Interface edits in a nanobody against putative D-alanine-poly(phosphoribitol) ligase subunit 2

Target, putative D-alanine-poly(phosphoribitol) ligase subunit 2 from Nitrospirota: MRTAQETALAKHITEWVKRGRSTNGVDVPDFSEDTDLIAAGILDSRGFIEMMLEVEQQTGNRIDLNDIDPSEFTTIKGLCRCAMSQASPC

Starting nanobody, numbered sequentially along the chain: QVQLVESGGGLVQAGDSLRLSCAASGRTSRVLLMGWFRQAPGKERERVASILLILDKIDYADSVKGRFTISRDNAKRTLYLQMNTLKPEDTAVYYCAARYLSRYYYWGQGTQVTVSS

Predicted structure:
């Protein structure tokens, strides 16, 4: 079951990604927290790392993706779930 | 932290090939992105090719697509850049770079590639 903090984080990160794309003037289809941002071409490698940095800043947790299926963290929902499950205090 | 040592540069003629190597040592387990950058005299350092390691996602600069190939050998902790059909405008110091989850890159000392006409 998803926590309220996890849901709020995912909403924030979704809006954060959308703001970044709007600023760059890119005309692309809307997306959701379930969209694979890499496969859909919404983020490149730099953008993905920037999103991970934003998640780390918002949670105060260090992100460790070792032993996690890559498909679980190429979506905002999955990345936020991974970040909220980390036990690394800020 | 990660340490990076480039090799394989040299003086070649236009049309030749070179293969650059980057030996990585030290703290390599949390590196998220590795890549090759280059800097020609009087120009800013630019990305040539990179791999986002956790996704095996490769990106190339438009100027090198189809000519350069990035690859790696995890067992040897080595990153490669195969440079085919070299042009004088490829002349630069080539740097291996690594990035953890931070905005900062760790750099090697660079290897000179000079392509004469």
């Amino acid at each position: 079951m998803r926590t309220a903090q996890e849901t709020a984080l995912a909403k924030h990160i979704t809006e954060w990604v959308k703001r970044g794309r709007s600023t760059n003037g890119v005309d692309v289809p809307d997306f959701s927290e379930d969209t694979d941002l890499i496969a859909a071409g919404i983020l490149d490698s730099r953008g993905f790392i920037e999103m991970m940095l934003e998640v780390e800043q918002q949670t105060g947790n260090r992100i460790d993706l070792n032993d996690i299926d890559p498909s679980e963290f190429t979506t905002i929902k999955g990345l936020c779930r991974c970040a909220m499950s980390q036990a690394s205090p800020c | 932290q990660v340490q990076l040592v480039e090799s394989g540069g040299g003086l070649v003629q236009a049309g030749d090939s070179l293969r650059l190597s980057c030996a990585a040592s030290g703290r390599t387990s949390r590196v998220l992105l590795m890549g090759w950058f280059r800097q020609a005299p009087g120009k800013e350092r630019e990305r040539v090719a990179s791999i986002l390691l956790i996704l095996d996602k490769i990106d190339y600069a438009d100027s090198v697509k189809g000519r350069f190939t990035i690859s790696r050998d995890n067992a040897k902790r080595t990153l490669y850049l195969q440079m085919n059909t070299l042009k004088p405008e490829d002349t630069a110091v080539y740097y291996c770079a690594a990035r953890y989850l931070s905005r900062y890159y760790y750099w090697g000392q660079g290897t000179q590639v000079t392509v004469s006409s």

All structures and binding effects came from computation, not experiment.

1. The first candidate combined valine in place of Leu32 (CDR1), histidine in place of Lys57 (CDR2) and serine in place of Arg99 (CDR3). Predicted affinity was higher than for the starting nanobody, and this became the parent sequence. Leu32 had only grazed target Met52, whereas Val32 rested against target Ile49. His57 kept lysine's contact with target Ile38, and Ser99 gave up arginine's packing on target Ile49 and salt bridge to Glu50. The gain could not be assigned to any single edit.

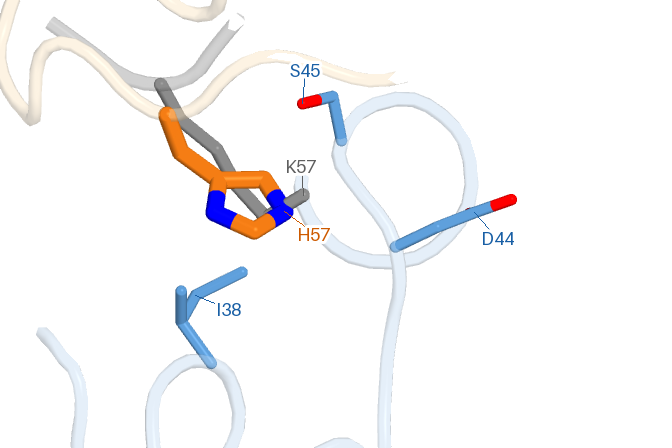
Histidine (new, orange) in place of Lys57 (old, gray), with target Ile38, Asp44 and Ser45 (blue). The close-ups each come from a single predicted structure, whose polar contacts are dashed; the text counts only contacts that most of the models share.

2. Glycine in place of Ser50, tyrosine in place of Leu52 and proline in place of Leu55, all in CDR2, were together predicted to destabilize the complex severely and were discarded. Ser50 had merely brushed the target, but Leu52 had covered target Ser45, Phe48 and Ile49, and Leu55 target Ile38, Pro70 and Thr74. No reliable binding mode emerged. Crowding by tyrosine or altered loop geometry were possible causes, which this candidate could not separate.

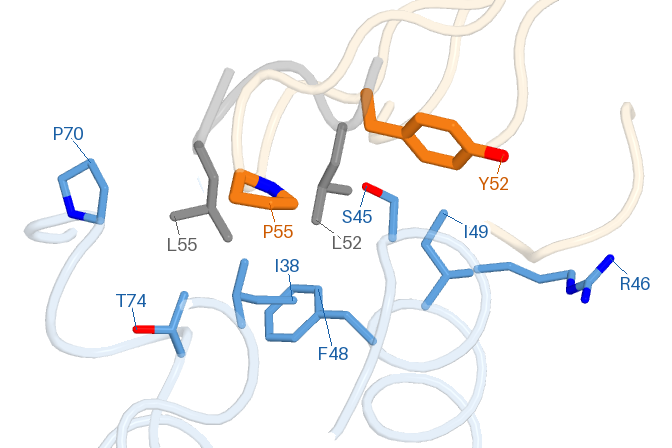
Proline in place of Leu55 and tyrosine in place of Leu52, with target Ile38, Phe48, Ile49 and Pro70.

3. Aspartate in place of Tyr104 in CDR3 was predicted to be beneficial and was carried forward. Neither residue made a persistent contact with the target, although neighboring Arg103 gained packing against target Leu53. The effect may therefore have been indirect, through loop conformation or overall charge.

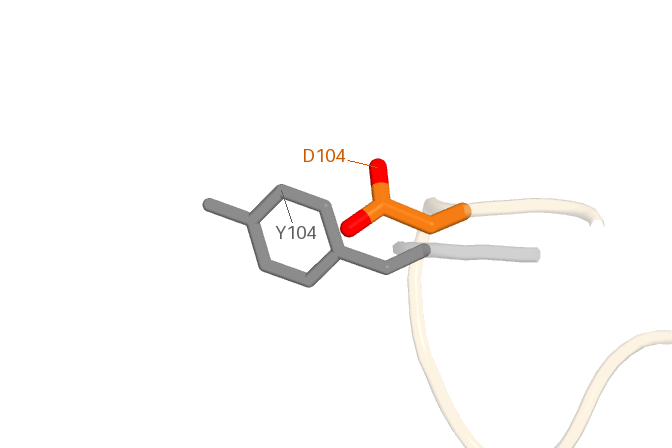
Aspartate in place of Tyr104, with no target residue near enough to show.

4. Glycine in place of Asp59 in CDR2 was predicted to be about neutral, and the parent sequence was retained. Hydrogen bonding to target Ser45, including its backbone, disappeared, as did the contact of binder Val32 with target Leu65. Binder Ile54 and Leu55 gained packing on target Met52 and Phe48, respectively, which may have offset the losses.

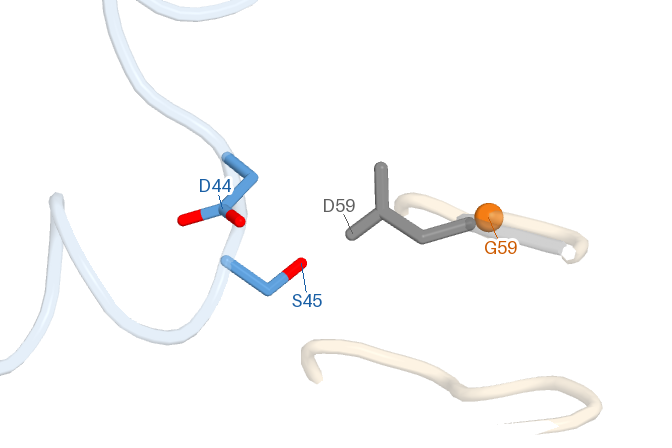
Glycine in place of Asp59, with target Asp44 and Ser45.

5. With asparagine in place of Leu52 in CDR2, predicted affinity was lower, so leucine stayed. Asn52 still touched target Ser45 but no longer met Phe48 or Ile49. Asparagine resembles leucine in shape, but its polar amide was probably a poor partner for these hydrophobic side chains, and added packing elsewhere did not make up the difference.

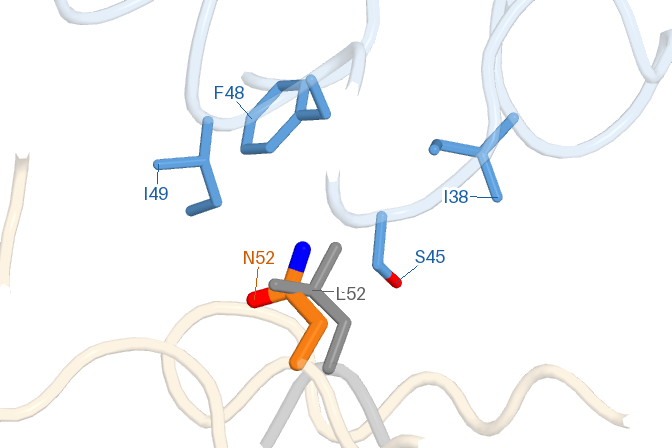
Asparagine in place of Leu52, with target Ser45, Phe48 and Ile49.

6. Serine in place of His57 in CDR2 was predicted to be strongly deleterious and was not kept. His57 had lain against target Ile38, as had the original lysine, whereas the serine candidate could not be placed on the target with confidence. Serine may have been too short to supply that packing.

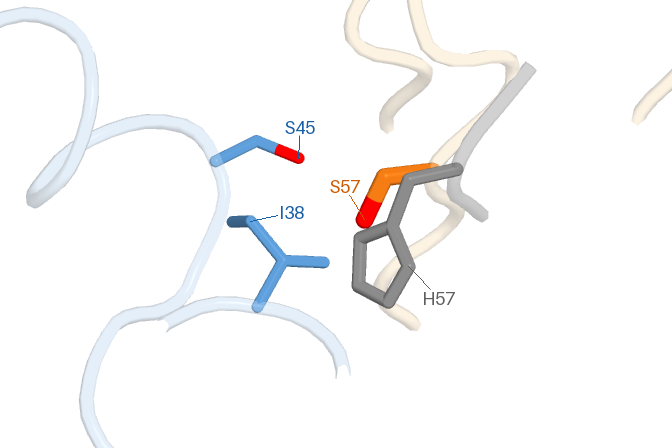
Serine in place of His57, with target Ile38 and Ser45.

7. Valine in place of Leu52 gave much lower predicted affinity, leaving the parent sequence unchanged. Leucine had spanned target Ser45, Phe48 and Ile49, while valine yielded no dependable model of the complex. Because even asparagine had been less damaging, hydrophobicity alone seemed insufficient. The position probably also needed leucine's reach and shape, which the shorter, beta-branched valine lacks.

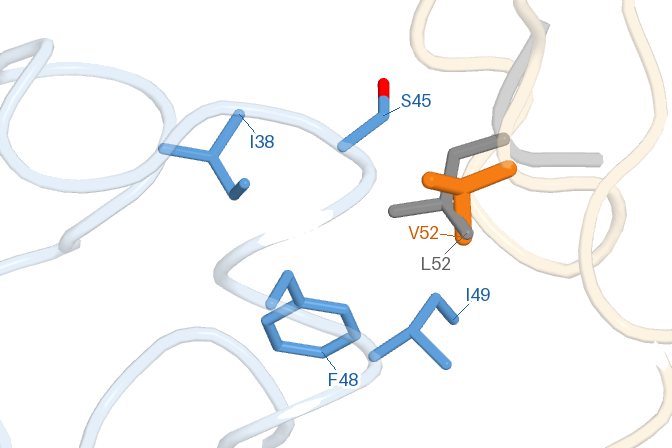
Valine in place of Leu52, with target Ser45, Phe48 and Ile49.

8. Isoleucine in place of Leu101 in CDR3 was predicted to stabilize the complex greatly and entered the parent sequence. Ile101 preserved leucine's packing on target Met52 and Leu53 and extended it to Glu56. In CDR1, Arg30 gained a salt bridge to target Glu56 and packing on Arg62, although some polar contacts with target Asp44, Ser45 and Arg46 were lost. Moving the side-chain branch appeared to improve the fit against this helix and help CDR1 settle beside it.

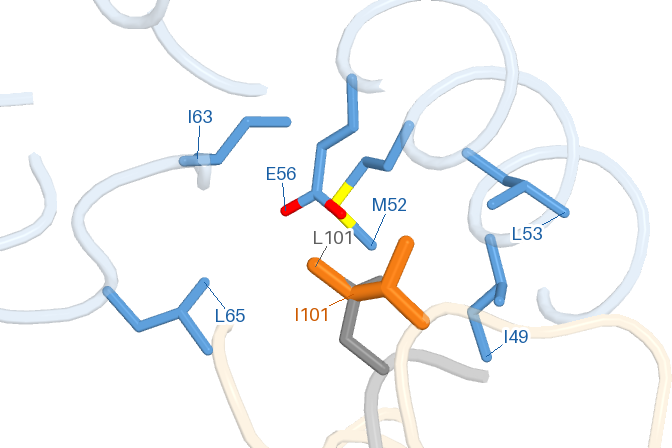
Isoleucine in place of Leu101, with target Met52, Leu53 and Glu56.

9. Asparagine in place of Asp59 lowered predicted affinity and was set aside. Both residues hydrogen-bonded to target Ser45, so the contacts did not explain the decline. Loss of charge was not a sufficient explanation either, since glycine had been tolerated here in an earlier parent sequence.

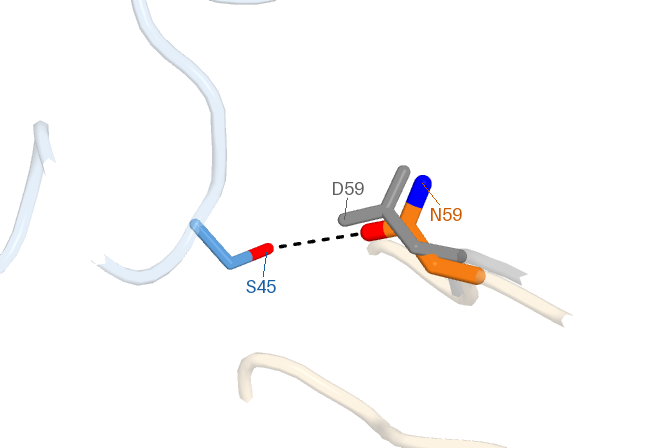
Asparagine in place of Asp59, with target Ser45.

10. Valine in place of Arg30 in CDR1 was predicted to be highly deleterious, and arginine was retained. Arg30 had formed a salt bridge with target Glu56, hydrogen-bonded to the backbone of target Ile63 and lain along target Leu65 and Arg62, despite the latter's like charge. Short, nonpolar valine made no lasting contact, and CDR2 packing on target Met52 and one approach to Phe48 also fell away. Arginine's length and charged tip probably both mattered.

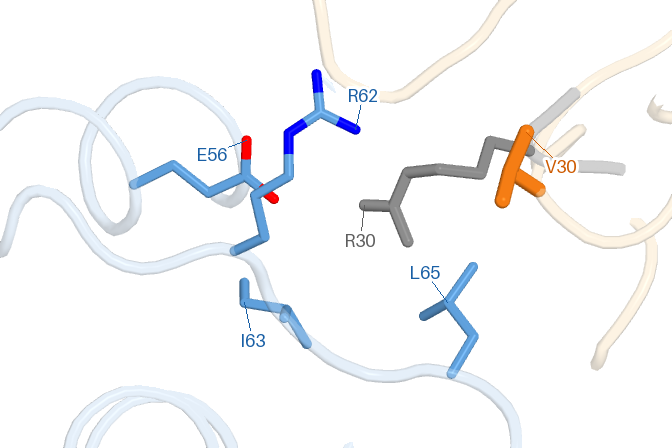
Valine in place of Arg30, with target Glu56, Arg62, Ile63 and Leu65.

11. Glutamine in place of Ile101 was predicted to destabilize the complex markedly and was dropped. Packing on target Met52, Leu53 and Glu56 gave way to hydrogen bonds with Glu56 and the backbone of Ile63 and Leu65. Binder Arg30 moved its salt bridge from target Glu56 to Asp64 and stopped packing on Arg62. The new hydrogen bonds apparently could not repay the loss of nonpolar contact and the cost of removing water from an amide.

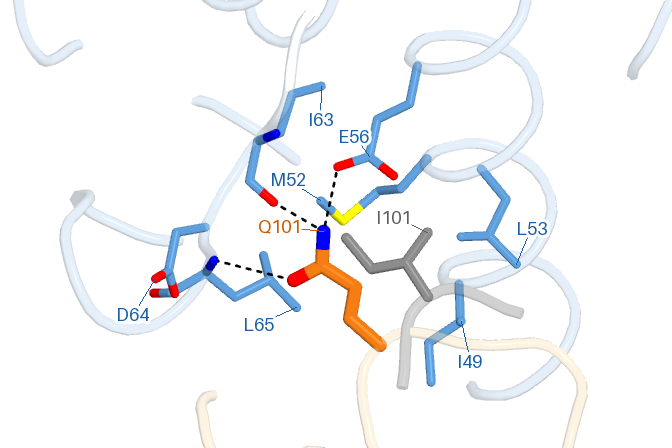
Glutamine in place of Ile101, with target Met52, Leu53, Glu56, Ile63 and Leu65.

12. Isoleucine in place of Leu55 in CDR2 left predicted affinity essentially unchanged and was not adopted. Ile55 remained against target Pro70 and Thr74 and exchanged Phe48 for Ile38, while binder Ile54 lost contact with target Leu65. This patch seemed able to accommodate either aliphatic shape.

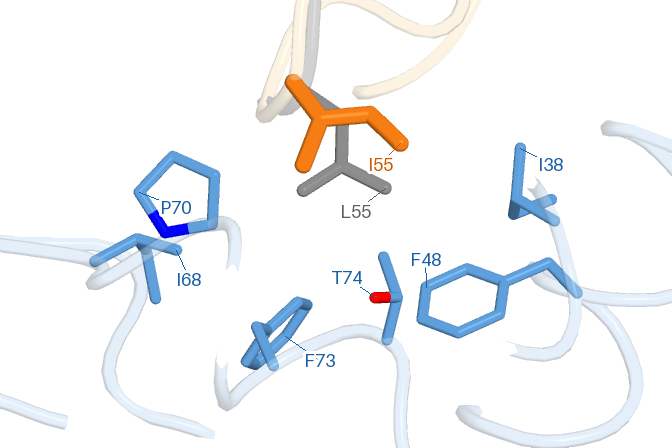
Isoleucine in place of Leu55, with target Ile38, Phe48, Pro70 and Thr74.

13. This candidate carried valine in place of Leu52 and threonine in place of Ile54 in CDR2, with alanine in place of Ser99 in CDR3. Predicted affinity was far lower, and none of the edits was kept. In the parent sequence, Leu52 had covered target Ser45, Phe48 and Ile49, Ile54 had met target Met52, Leu65 and Phe73, and Ser99 had hydrogen-bonded to target Arg46. The new complex was too uncertain to interpret. Val52 alone had been very damaging earlier, so the other edits could not be judged.

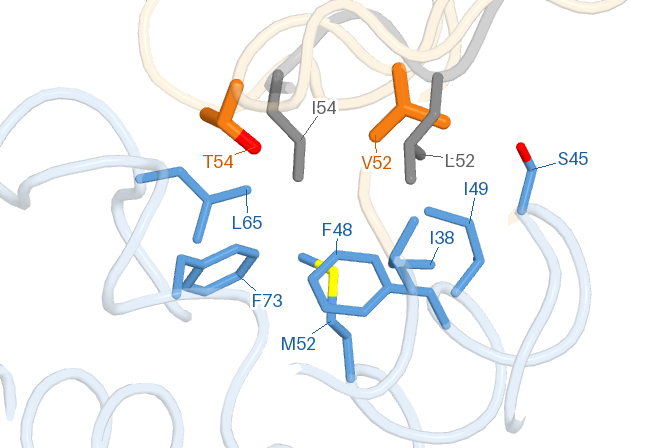
Threonine in place of Ile54 and valine in place of Leu52, with target Phe48, Ile49, Met52, Leu65 and Phe73.

14. Isoleucine in place of Leu33 in CDR1 was predicted to be severely deleterious, and the parent sequence stood. Leu33 had rested on target Ile49, but no trustworthy bound arrangement was found for Ile33. As the two residues are isomers, branching next to the backbone may have disturbed the local fit or the loop itself.

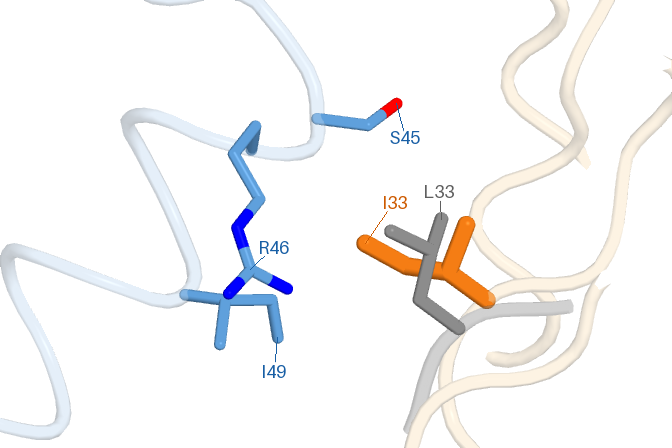
Isoleucine in place of Leu33, with target Ser45, Arg46 and Ile49.

15. With valine in place of Ile101, predicted affinity fell steeply, so isoleucine remained. Val101 still contacted target Met52, Leu53 and Glu56, but binder Arg30 lost its salt bridge to target Glu56, its packing on Arg62 and its hydrogen bond to the Ile63 backbone. Isoleucine's extra carbon may thus have supported a geometry in which CDR1 could engage the target.

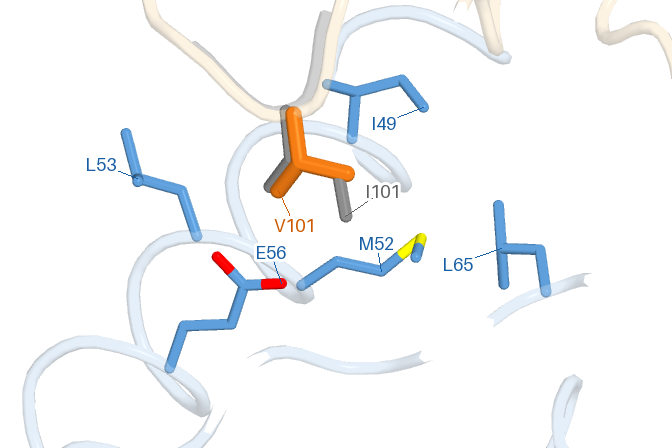
Valine in place of Ile101, with target Met52, Leu53 and Glu56.

16. Histidine in place of Leu55 was predicted to destabilize the complex and was not carried forward. His55 kept target Pro70 and Thr74 and traded Phe48 for Ile38, just as the tolerated isoleucine had, so that exchange did not explain the result. The more polar ring may have been responsible, along with lost packing of binder Leu52 on target Ser45 and binder Arg103 on target Leu53.

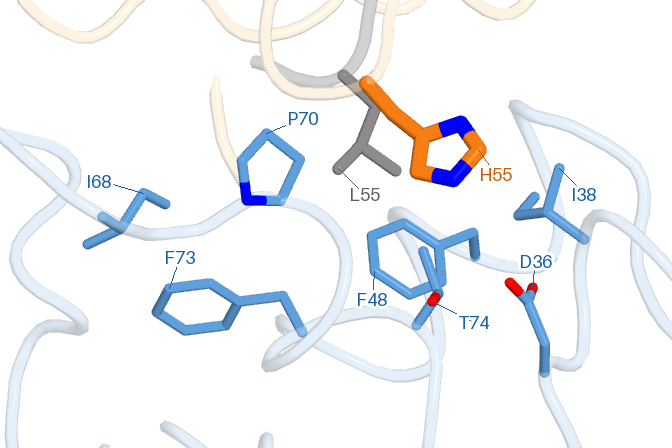
Histidine in place of Leu55, with target Ile38, Phe48, Pro70 and Thr74.

The best design was candidate 8, which differed from the starting nanobody by Val32, His57, Ser99, Ile101 and Asp104. Its predicted affinity was far higher than at the start, and its interface was modeled with confidence.

Final sequence: QVQLVESGGGLVQAGDSLRLSCAASGRTSRVVLMGWFRQAPGKERERVASILLILDHIDYADSVKGRFTISRDNAKRTLYLQMNTLKPEDTAVYYCAASYISRDYYWGQGTQVTVSS

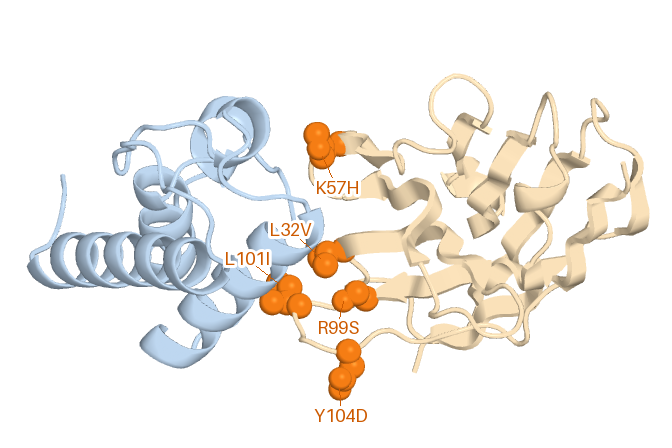
The final complex, with the target in pale blue, the binder in pale orange and side chains changed from the start as orange spheres.

Overall, the predictions favored closely fitted aliphatic side chains against the target's hydrophobic helical surface: binder Leu33 on target Ile49, Leu52 on target Phe48 and Ile49, and Ile101 on target Met52 and Leu53. Binder Val32 and Ile54 extended this packing, though neither was tested alone, and position 55 accepted leucine or isoleucine. Around this core, the predictions favored arginine at binder position 30, reaching target Glu56 and the Ile63 backbone, and a residue at 57 large enough to meet target Ile38. Aspartate was preferred to tyrosine at binder position 104 without direct contact.

The predictions disfavored polar replacements at binder positions 52, 55 and 101, shorter side chains at 30, 52, 57 and 101, and beta-branching at 33 and 52. Position 59 tolerated glycine but not asparagine. Extra hydrogen bonds at 101 did not substitute for nonpolar fit, and even an exchange between leucine and isoleucine was predicted to be strongly beneficial, neutral or strongly deleterious depending on its position.